# Designing a minibinder against UPF0235 protein LBJ_1240

The target was UPF0235 protein LBJ_1240 from *Leptospira borgpetersenii* serovar Hardjo-bovis.

Target sequence: MKFTVRVKPNSKKIFFRKEEDGSVTIAVREPALEGKANEAVIETISREMKIPKRKIRIVSGEKGKKKTIEIDP

Starting binder sequence: GLEEAKRELRELARQGLSEEELARRMREVVRKYGEGISEKHLEEGIIWAADDPESKEEMVEDFVDFVEVLFKRAREEAEKAKNQ

This is the structural model for those sequences.
């Protein structure tokens, strides 16, 4: 399963919002620097969707706001 | 400092620059005010801000958010160096 995430790093308001087009907007407290926001995004997806972290991968957009996430079967 | 950098960055959003020119100018602002900030971290911020921005204002604000982190980190490293 693949879906798009738009990341808002360094946020005071933390949320996970499903958009009408099937993408997800995720706000995390962590900064974008040195991959910290990416780790927080994976943690957030794991918690909100109840999926083990080992099944969650960022398959594109690792350095950007717009990321493609793949969930393993 | 940080506040001068933020003010100049936000001014750039209003100048009708292309994304390429805006990115170039944003680098110059950080280099001007960002003592101790590495080129590697500066480029991470540019890549982040330039990734699919919905407007020049969004590109600048995303970069400002990144720069705040960079300035804070640089200040912390400078403080450690003084305590040696």
């Amino acid at each position: 399963m693949k879906f798009t995430v738009r990341v808002k790093p360094n946020s005071k308001k933390i949320f996970f919002r499903k958009e009408e087009d099937g993408s997800v907007t995720i706000a995390v407290r962590e900064p974008a620097l040195e991959g910290k926001a990416n780790e927080a995004v994976i943690e957030t997806i794991s918690r909100e969707m109840k999926i083990p972290k080992r099944k969650i991968r960022i398959v594109s957009g690792e350095k950007g706001k717009k990321k493609t996430i793949e969930i393993d079967p | 400092g940080l506040e001068e950098a933020k003010r100049e960055l936000r001014e750039l959003a209003r100048q009708g620059l292309s994304e390429e020119e805006l990115a170039r100018r944003m680098r110059e602002v950080v280099r001007k005010y960002g003592e101790g900030i590495s080129e590697k971290h500066l480029e991470e911020g540019i890549i982040w801000a330039a990734d699919d921005p919905e407007s020049k204002e969004e590109m600048v604000e995303d970069f400002v958010d990144f720069v705040e982190v960079l300035f804070k980190r640089a200040r912390e490293e400078a403080e450690k160096a003084k305590n040696q």

All structures and outcomes here are computed predictions and have not been tested experimentally.

## 1. E58R

With E58R, the binder was predicted to bind about as well as the starting design, which remained the reference. Glu58, in the binder's fourth helix, had formed a salt bridge with target Arg6, whereas arginine found no steady partner. Since the charge could be reversed without evident cost, this bridge probably contributed little.

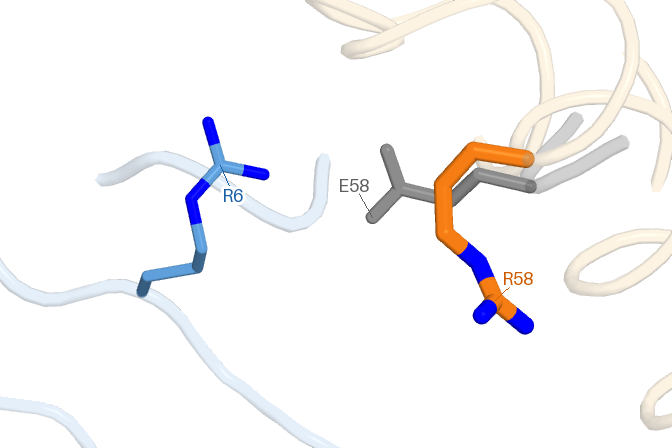
E58R near target Arg6, with the old side chain in gray, the new one in orange and target residues in blue. Throughout, dashed lines are the polar contacts of just the one model drawn; the text follows the consensus of the predictions, so the two can differ.

## 2. F66Q

After F66Q, the predicted affinity was higher, and the mutant became the reference. Phe66, in helix 4, had packed against target Ala32 and Leu33. Glutamine still touched Ala32 and added hydrogen bonds to that residue's backbone and to target Asn10. Its amide probably satisfied polar groups in these loops that a phenyl ring could not.

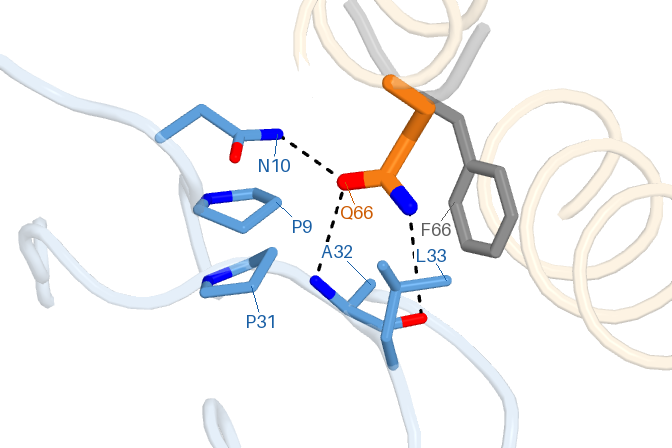
F66Q beside target Pro9, Asn10, Pro31, Ala32 and Leu33.

## 3. W48F+D51S

Swapping in W48F+D51S gave a stronger predicted binder, and both mutations were kept. In helix 3, Phe48 retained tryptophan's contacts with target Pro9, Ala32, Gly64 and Lys65 but gave up Val7, Ala37 and Lys67. In the following loop, Ser51 preserved aspartate's hydrogen bonds with target Lys65 and lost the one to the Lys66 backbone. The smaller residues may have fitted more easily, but neither could be credited individually.

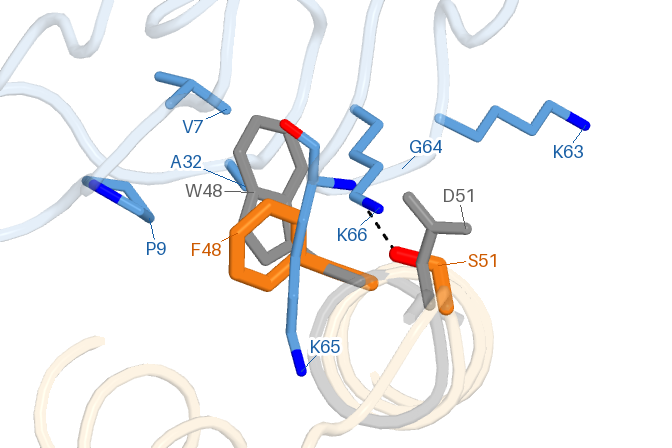
W48F+D51S with target Val7, Pro9, Ala32 and Lys63 through Lys66.

## 4. D62K

With D62K, the binder was expected to bind far worse, and the mutation was rejected. Asp62, in helix 4, had packed against target Lys65 and formed a salt bridge with it. The mutant could not be placed reliably on the target, so its contacts were unknown. Replacing an attractive charge pair with a repulsive one was the likely cause.

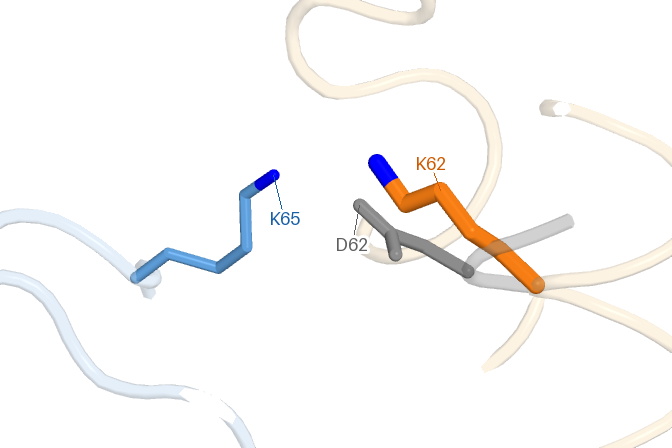
D62K and target Lys65.

## 5. G45L

After G45L, the computed affinity rose, and this mutant became the reference. Gly45, in helix 3, had only grazed target Leu33, while leucine packed against both Leu33 and Ala32. It probably filled a gap over this nonpolar patch, and leucine also favors a helix more than glycine does. Nearby, binder Gln66 lost its hydrogen bond to target Asn10 and came to rest on Pro9.

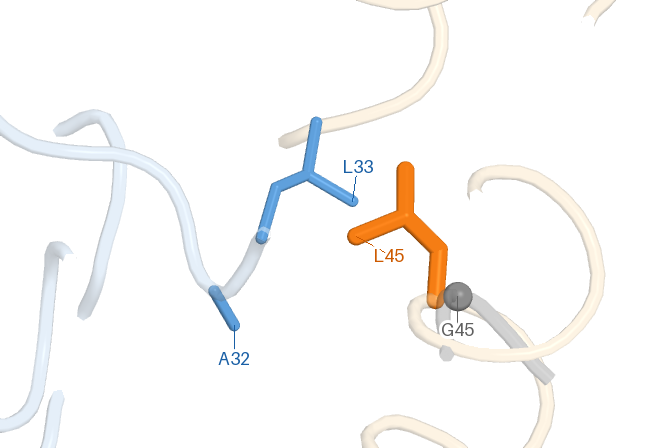
G45L next to target Ala32 and Leu33.

## 6. D52E+R73Y

Introducing D52E+R73Y produced a stronger predicted binder, so both were carried forward. Binder loop residue 52 made only glancing contact with the target before and after. In helix 4, Arg73 had formed a salt bridge with target Glu34; tyrosine instead packed on Leu33 and hydrogen-bonded to Lys36. A ring with a hydroxyl suited this border between nonpolar and charged surface, although its effect was not tested separately.

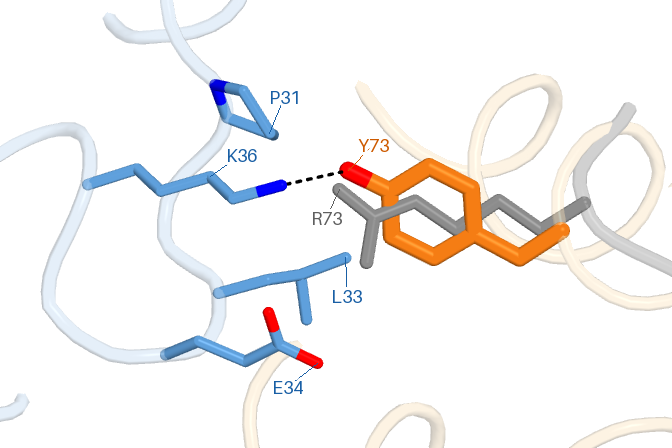
R73Y among target Pro31, Leu33, Glu34 and Lys36.

## 7. Q66I

With Q66I, the binder was predicted to bind far worse, and glutamine was retained. Isoleucine packed against target Pro9 and Ala32, but its side chain could not replace the hydrogen bond to the Ala32 backbone. As with the original phenylalanine, nonpolar contact seemed a poor substitute for that bond.

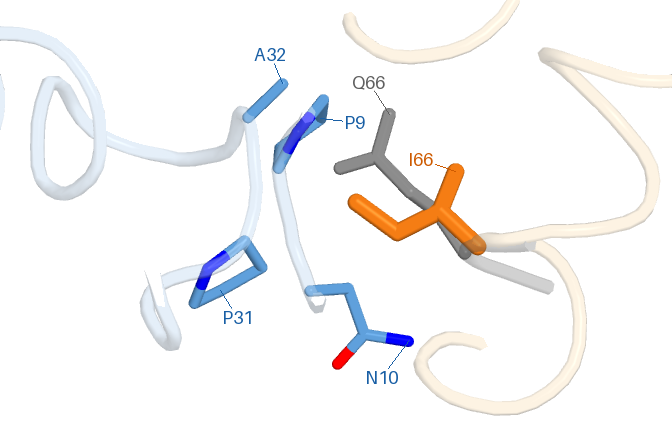
Q66I beside target Pro9, Asn10, Pro31 and Ala32.

## 8. F48L

After F48L, the modelled affinity was much lower, and the reference stood. Leucine reached target Gly64 and Lys65 but lost Pro9 and Ala32, and binder Gln66 shifted its hydrogen bond from the backbone of Ala32 to that of Pro9. The broad phenyl ring had apparently joined separate target loops in a way that leucine could not.

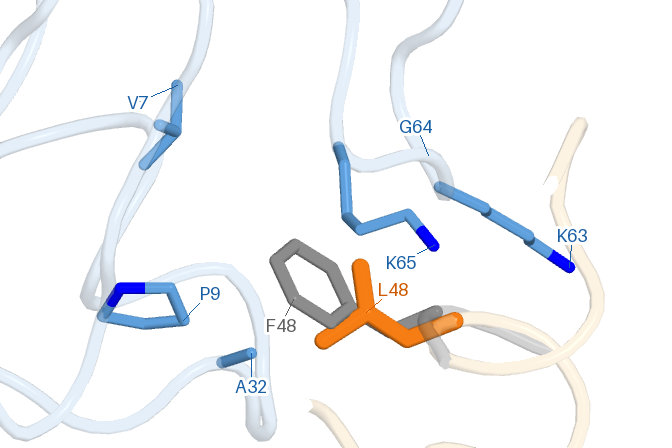
F48L with target Val7, Pro9, Ala32 and Lys63 through Lys65.

## 9. F48Q+E52D

Substituting F48Q+E52D gave a much weaker predicted binder, and neither mutation was kept. Gln48 touched target Ala32 and Lys65 but lost Pro9 and Gly64. Asp52 gained a salt bridge to target Lys66, while binder Glu54 lost its own. Removal of the ring was the likelier cause, given the leucine result, but the two effects were not separated.

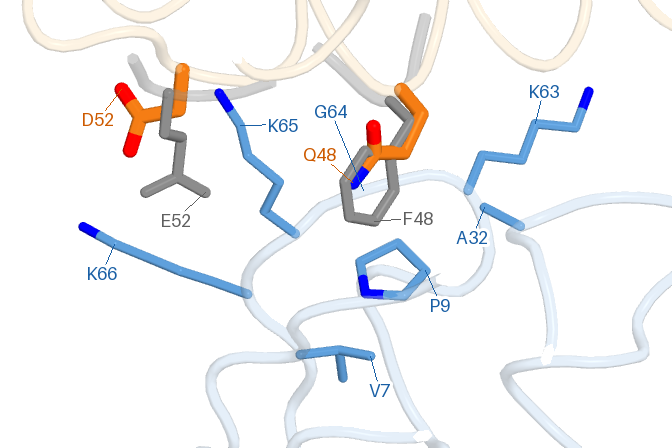
F48Q+E52D with target Val7, Pro9, Ala32 and Lys63 through Lys66.

## 10. S51T

With S51T, the binder was expected to bind about equally well, and serine stayed. Threonine still packed on target Gly64 but lost serine's hydrogen bond to the Lys65 backbone. The backbone of binder Ala49 also lost its bond to Lys65. These bonds therefore seemed dispensable, at least with another small residue at position 51.

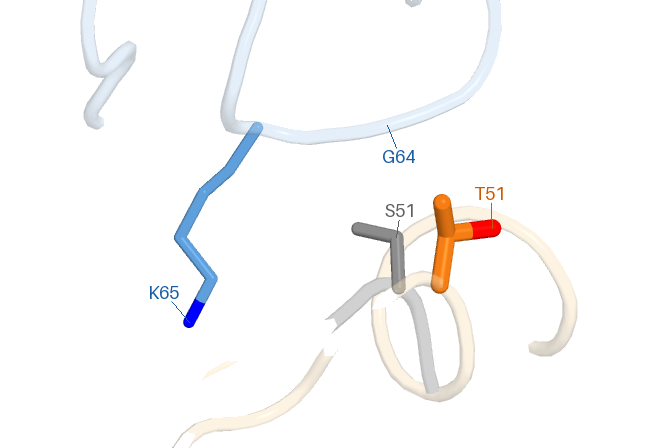
S51T near target Gly64 and Lys65.

## 11. I47P+A49V

After I47P+A49V, the predicted affinity fell sharply, and both were discarded. In helix 3, Ile47 had packed on target Lys63, and the Ala49 backbone had hydrogen-bonded to Lys65; the replacements hardly reached these partners. Proline lacks the amide hydrogen that a helix uses, and valine also favors helices less than alanine. Either could have distorted the segment carrying binder Phe48.

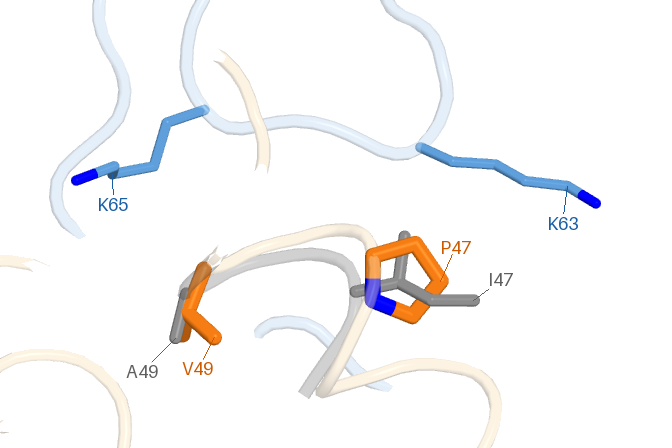
I47P+A49V near target Lys63 and Lys65.

## 12. E44K

Swapping in E44K gave a weaker predicted binder, so the reference was unchanged. Glu44, in helix 3, had packed on target Leu33, which lysine only brushed. Binder His41 also lost its packing against target Glu34. Looser contact with this loop may have explained the decline, perhaps along with the added positive charge facing a lysine-rich target.

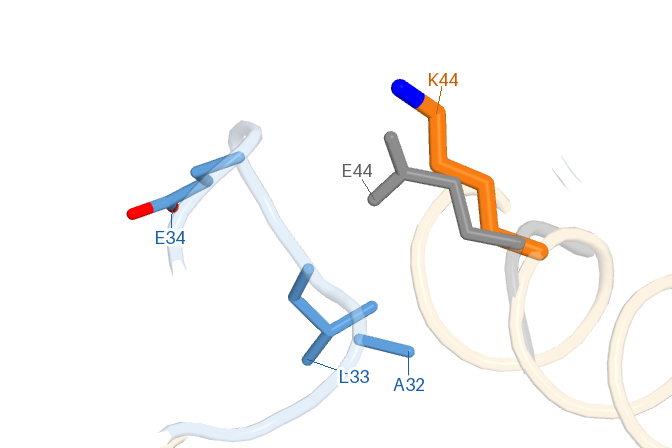
E44K beside target Ala32, Leu33 and Glu34.

## 13. D65A

With D65A, predicted binding was about the same, and the mutation was not adopted. Binder Asp65, in helix 4, had hydrogen-bonded to target Asn10 through its own backbone, and alanine did likewise. A contact made by the main chain can survive replacement of the side chain, which probably explained the tolerance.

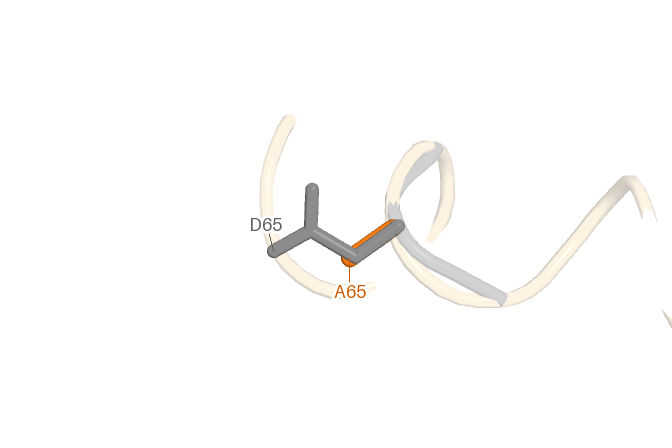
D65A, with no target residue close enough to be drawn.

## 14. L45A

After L45A, the computed affinity was far lower, and leucine was kept. Alanine lost contact with target Ala32 and scarcely reached Leu33, much like the original glycine. Because alanine is an excellent helix former, the result suggested that leucine's value lay mainly in covering the nonpolar patch.

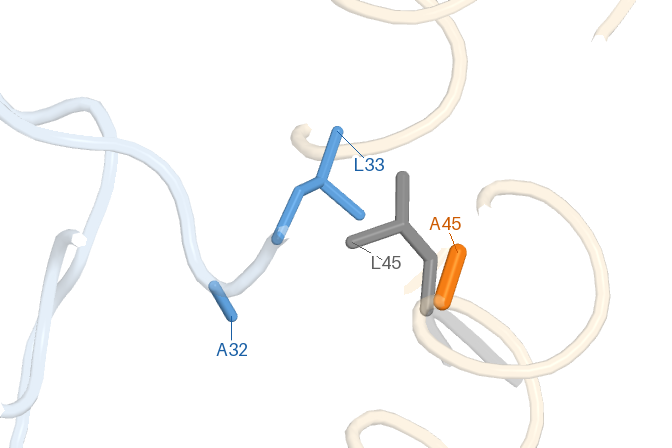
L45A next to target Ala32 and Leu33.

## 15. Q66F

Putting phenylalanine back with Q66F gave a much weaker predicted binder, and the reference stood. The ring packed on target Pro9, Asn10 and Pro31, but the hydrogen bond to the Ala32 backbone disappeared. Glutamine's advantage thus persisted in the altered interface, again pointing to a need for a polar partner here.

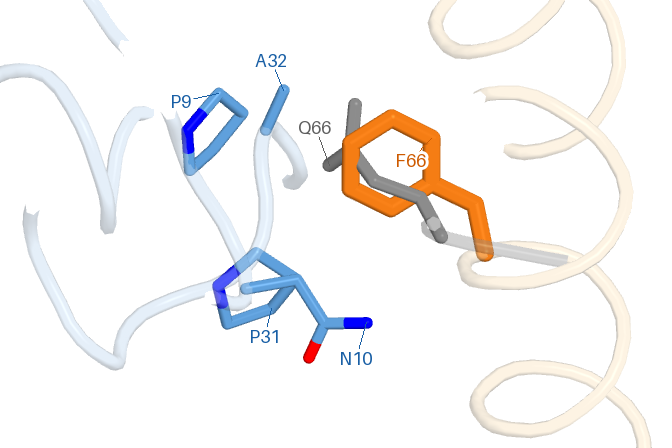
Q66F beside target Pro9, Asn10, Pro31 and Ala32.

## 16. F48V

With F48V, the binder was predicted to bind far worse, and the mutation was dropped. Valine retained target Ala32 and Lys65 but lost Pro9 and Gly64. Like leucine, it was hydrophobic yet apparently too small to span the site.

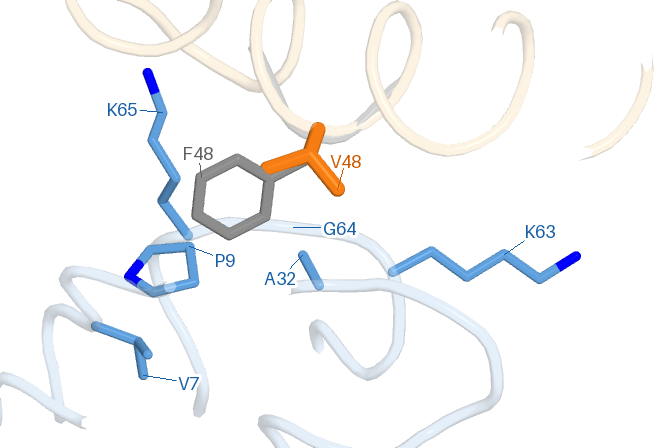
F48V with target Val7, Pro9, Ala32 and Lys63 through Lys65.

## 17. L45V

After L45V, the expected affinity was much lower, so leucine again remained. Valine packed on target Leu33 but missed Ala32. It is shorter than leucine and branches close to the backbone, so it probably left part of the patch uncovered while also suiting the helix less well.

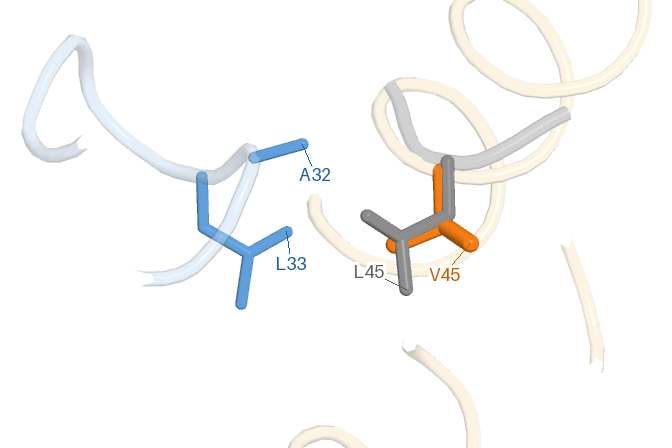
L45V next to target Ala32 and Leu33.

## 18. F48H+E68L

Introducing F48H+E68L gave a far weaker predicted binder, and neither was retained. His48 kept phenylalanine's contacts with target Pro9, Ala32, Gly64 and Lys65. In helix 4, Glu68 had only skimmed target Asn10, and leucine made no lasting contact. These contacts did not explain so large a loss. Burying a more polar ring may have been costly, but E68L could also have contributed.

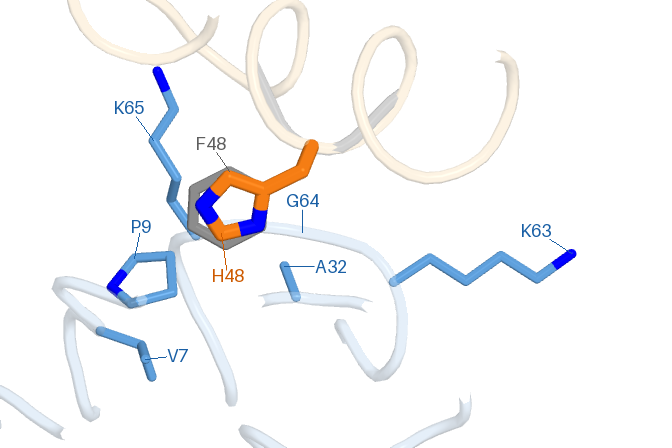
F48H with target Val7, Pro9, Ala32 and Lys63 through Lys65.

## 19. E44Y+E52Y

With E44Y+E52Y, the binder was expected to bind far worse, and both were rejected. Tyr44 packed on target Leu33 as glutamate had, and Tyr52 gained packing on target Lys66. However, salt bridges from binder Glu54 to target Lys66 and from binder Glu58 to target Lys65 were lost. Exchanging two acids for bulky rings may have weakened attraction to the basic surface, though neither mutation could be blamed alone.

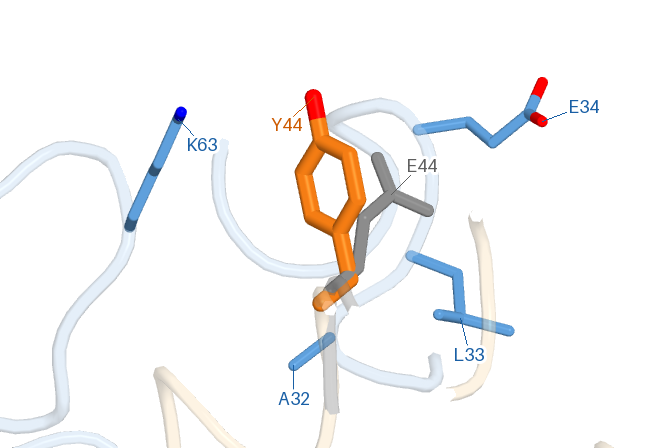
E44Y beside target Ala32, Leu33, Glu34 and Lys63.

## What the predictions favored

The best design was mutant 6, which carried G45L+W48F+D51S+D52E+F66Q+R73Y. It was predicted to bind far better than the starting design, and its interface was modelled with confidence.

Its sequence was: GLEEAKRELRELARQGLSEEELARRMREVVRKYGEGISEKHLEELIIFAASEPESKEEMVEDFVDQVEVLFKYAREEAEKAKNQ

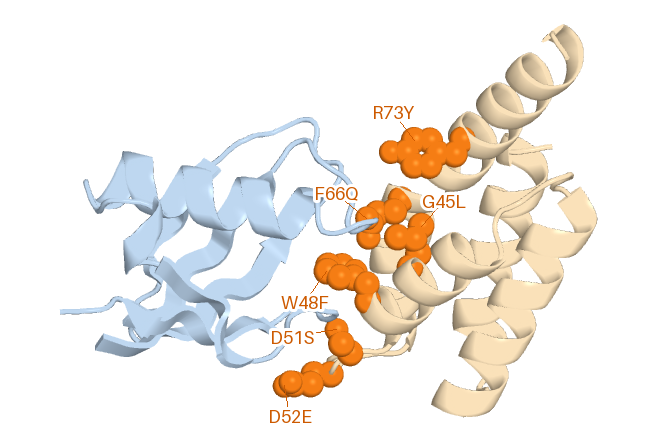
The whole final complex, with the target in pale blue, the binder in pale orange and side chains that differ from the start as orange spheres.

The predictions favored a nonpolar core on binder helix 3, with phenylalanine at 48 spanning target Pro9, Ala32, Gly64 and Lys65, and leucine at 45 covering Ala32 and Leu33. On helix 4, they favored glutamine at 66, hydrogen-bonded to the target Ala32 backbone, and aspartate at 62, paired with target Lys65. Binder Tyr73, lying on target Leu33 and bonded to Lys36, appeared useful but was tested only with a second mutation. Binder positions 51, 58 and 65 each tolerated the single substitution tried in the design then serving as reference.

The changes to avoid, according to the predictions, were smaller side chains at binder positions 45 and 48, hydrophobic ones at 66, and lysine at 44 or 62. Paired mutations also cautioned against polar residues at 48, poor helix formers on either side of it, and tyrosines in place of the acids at 44 and 52.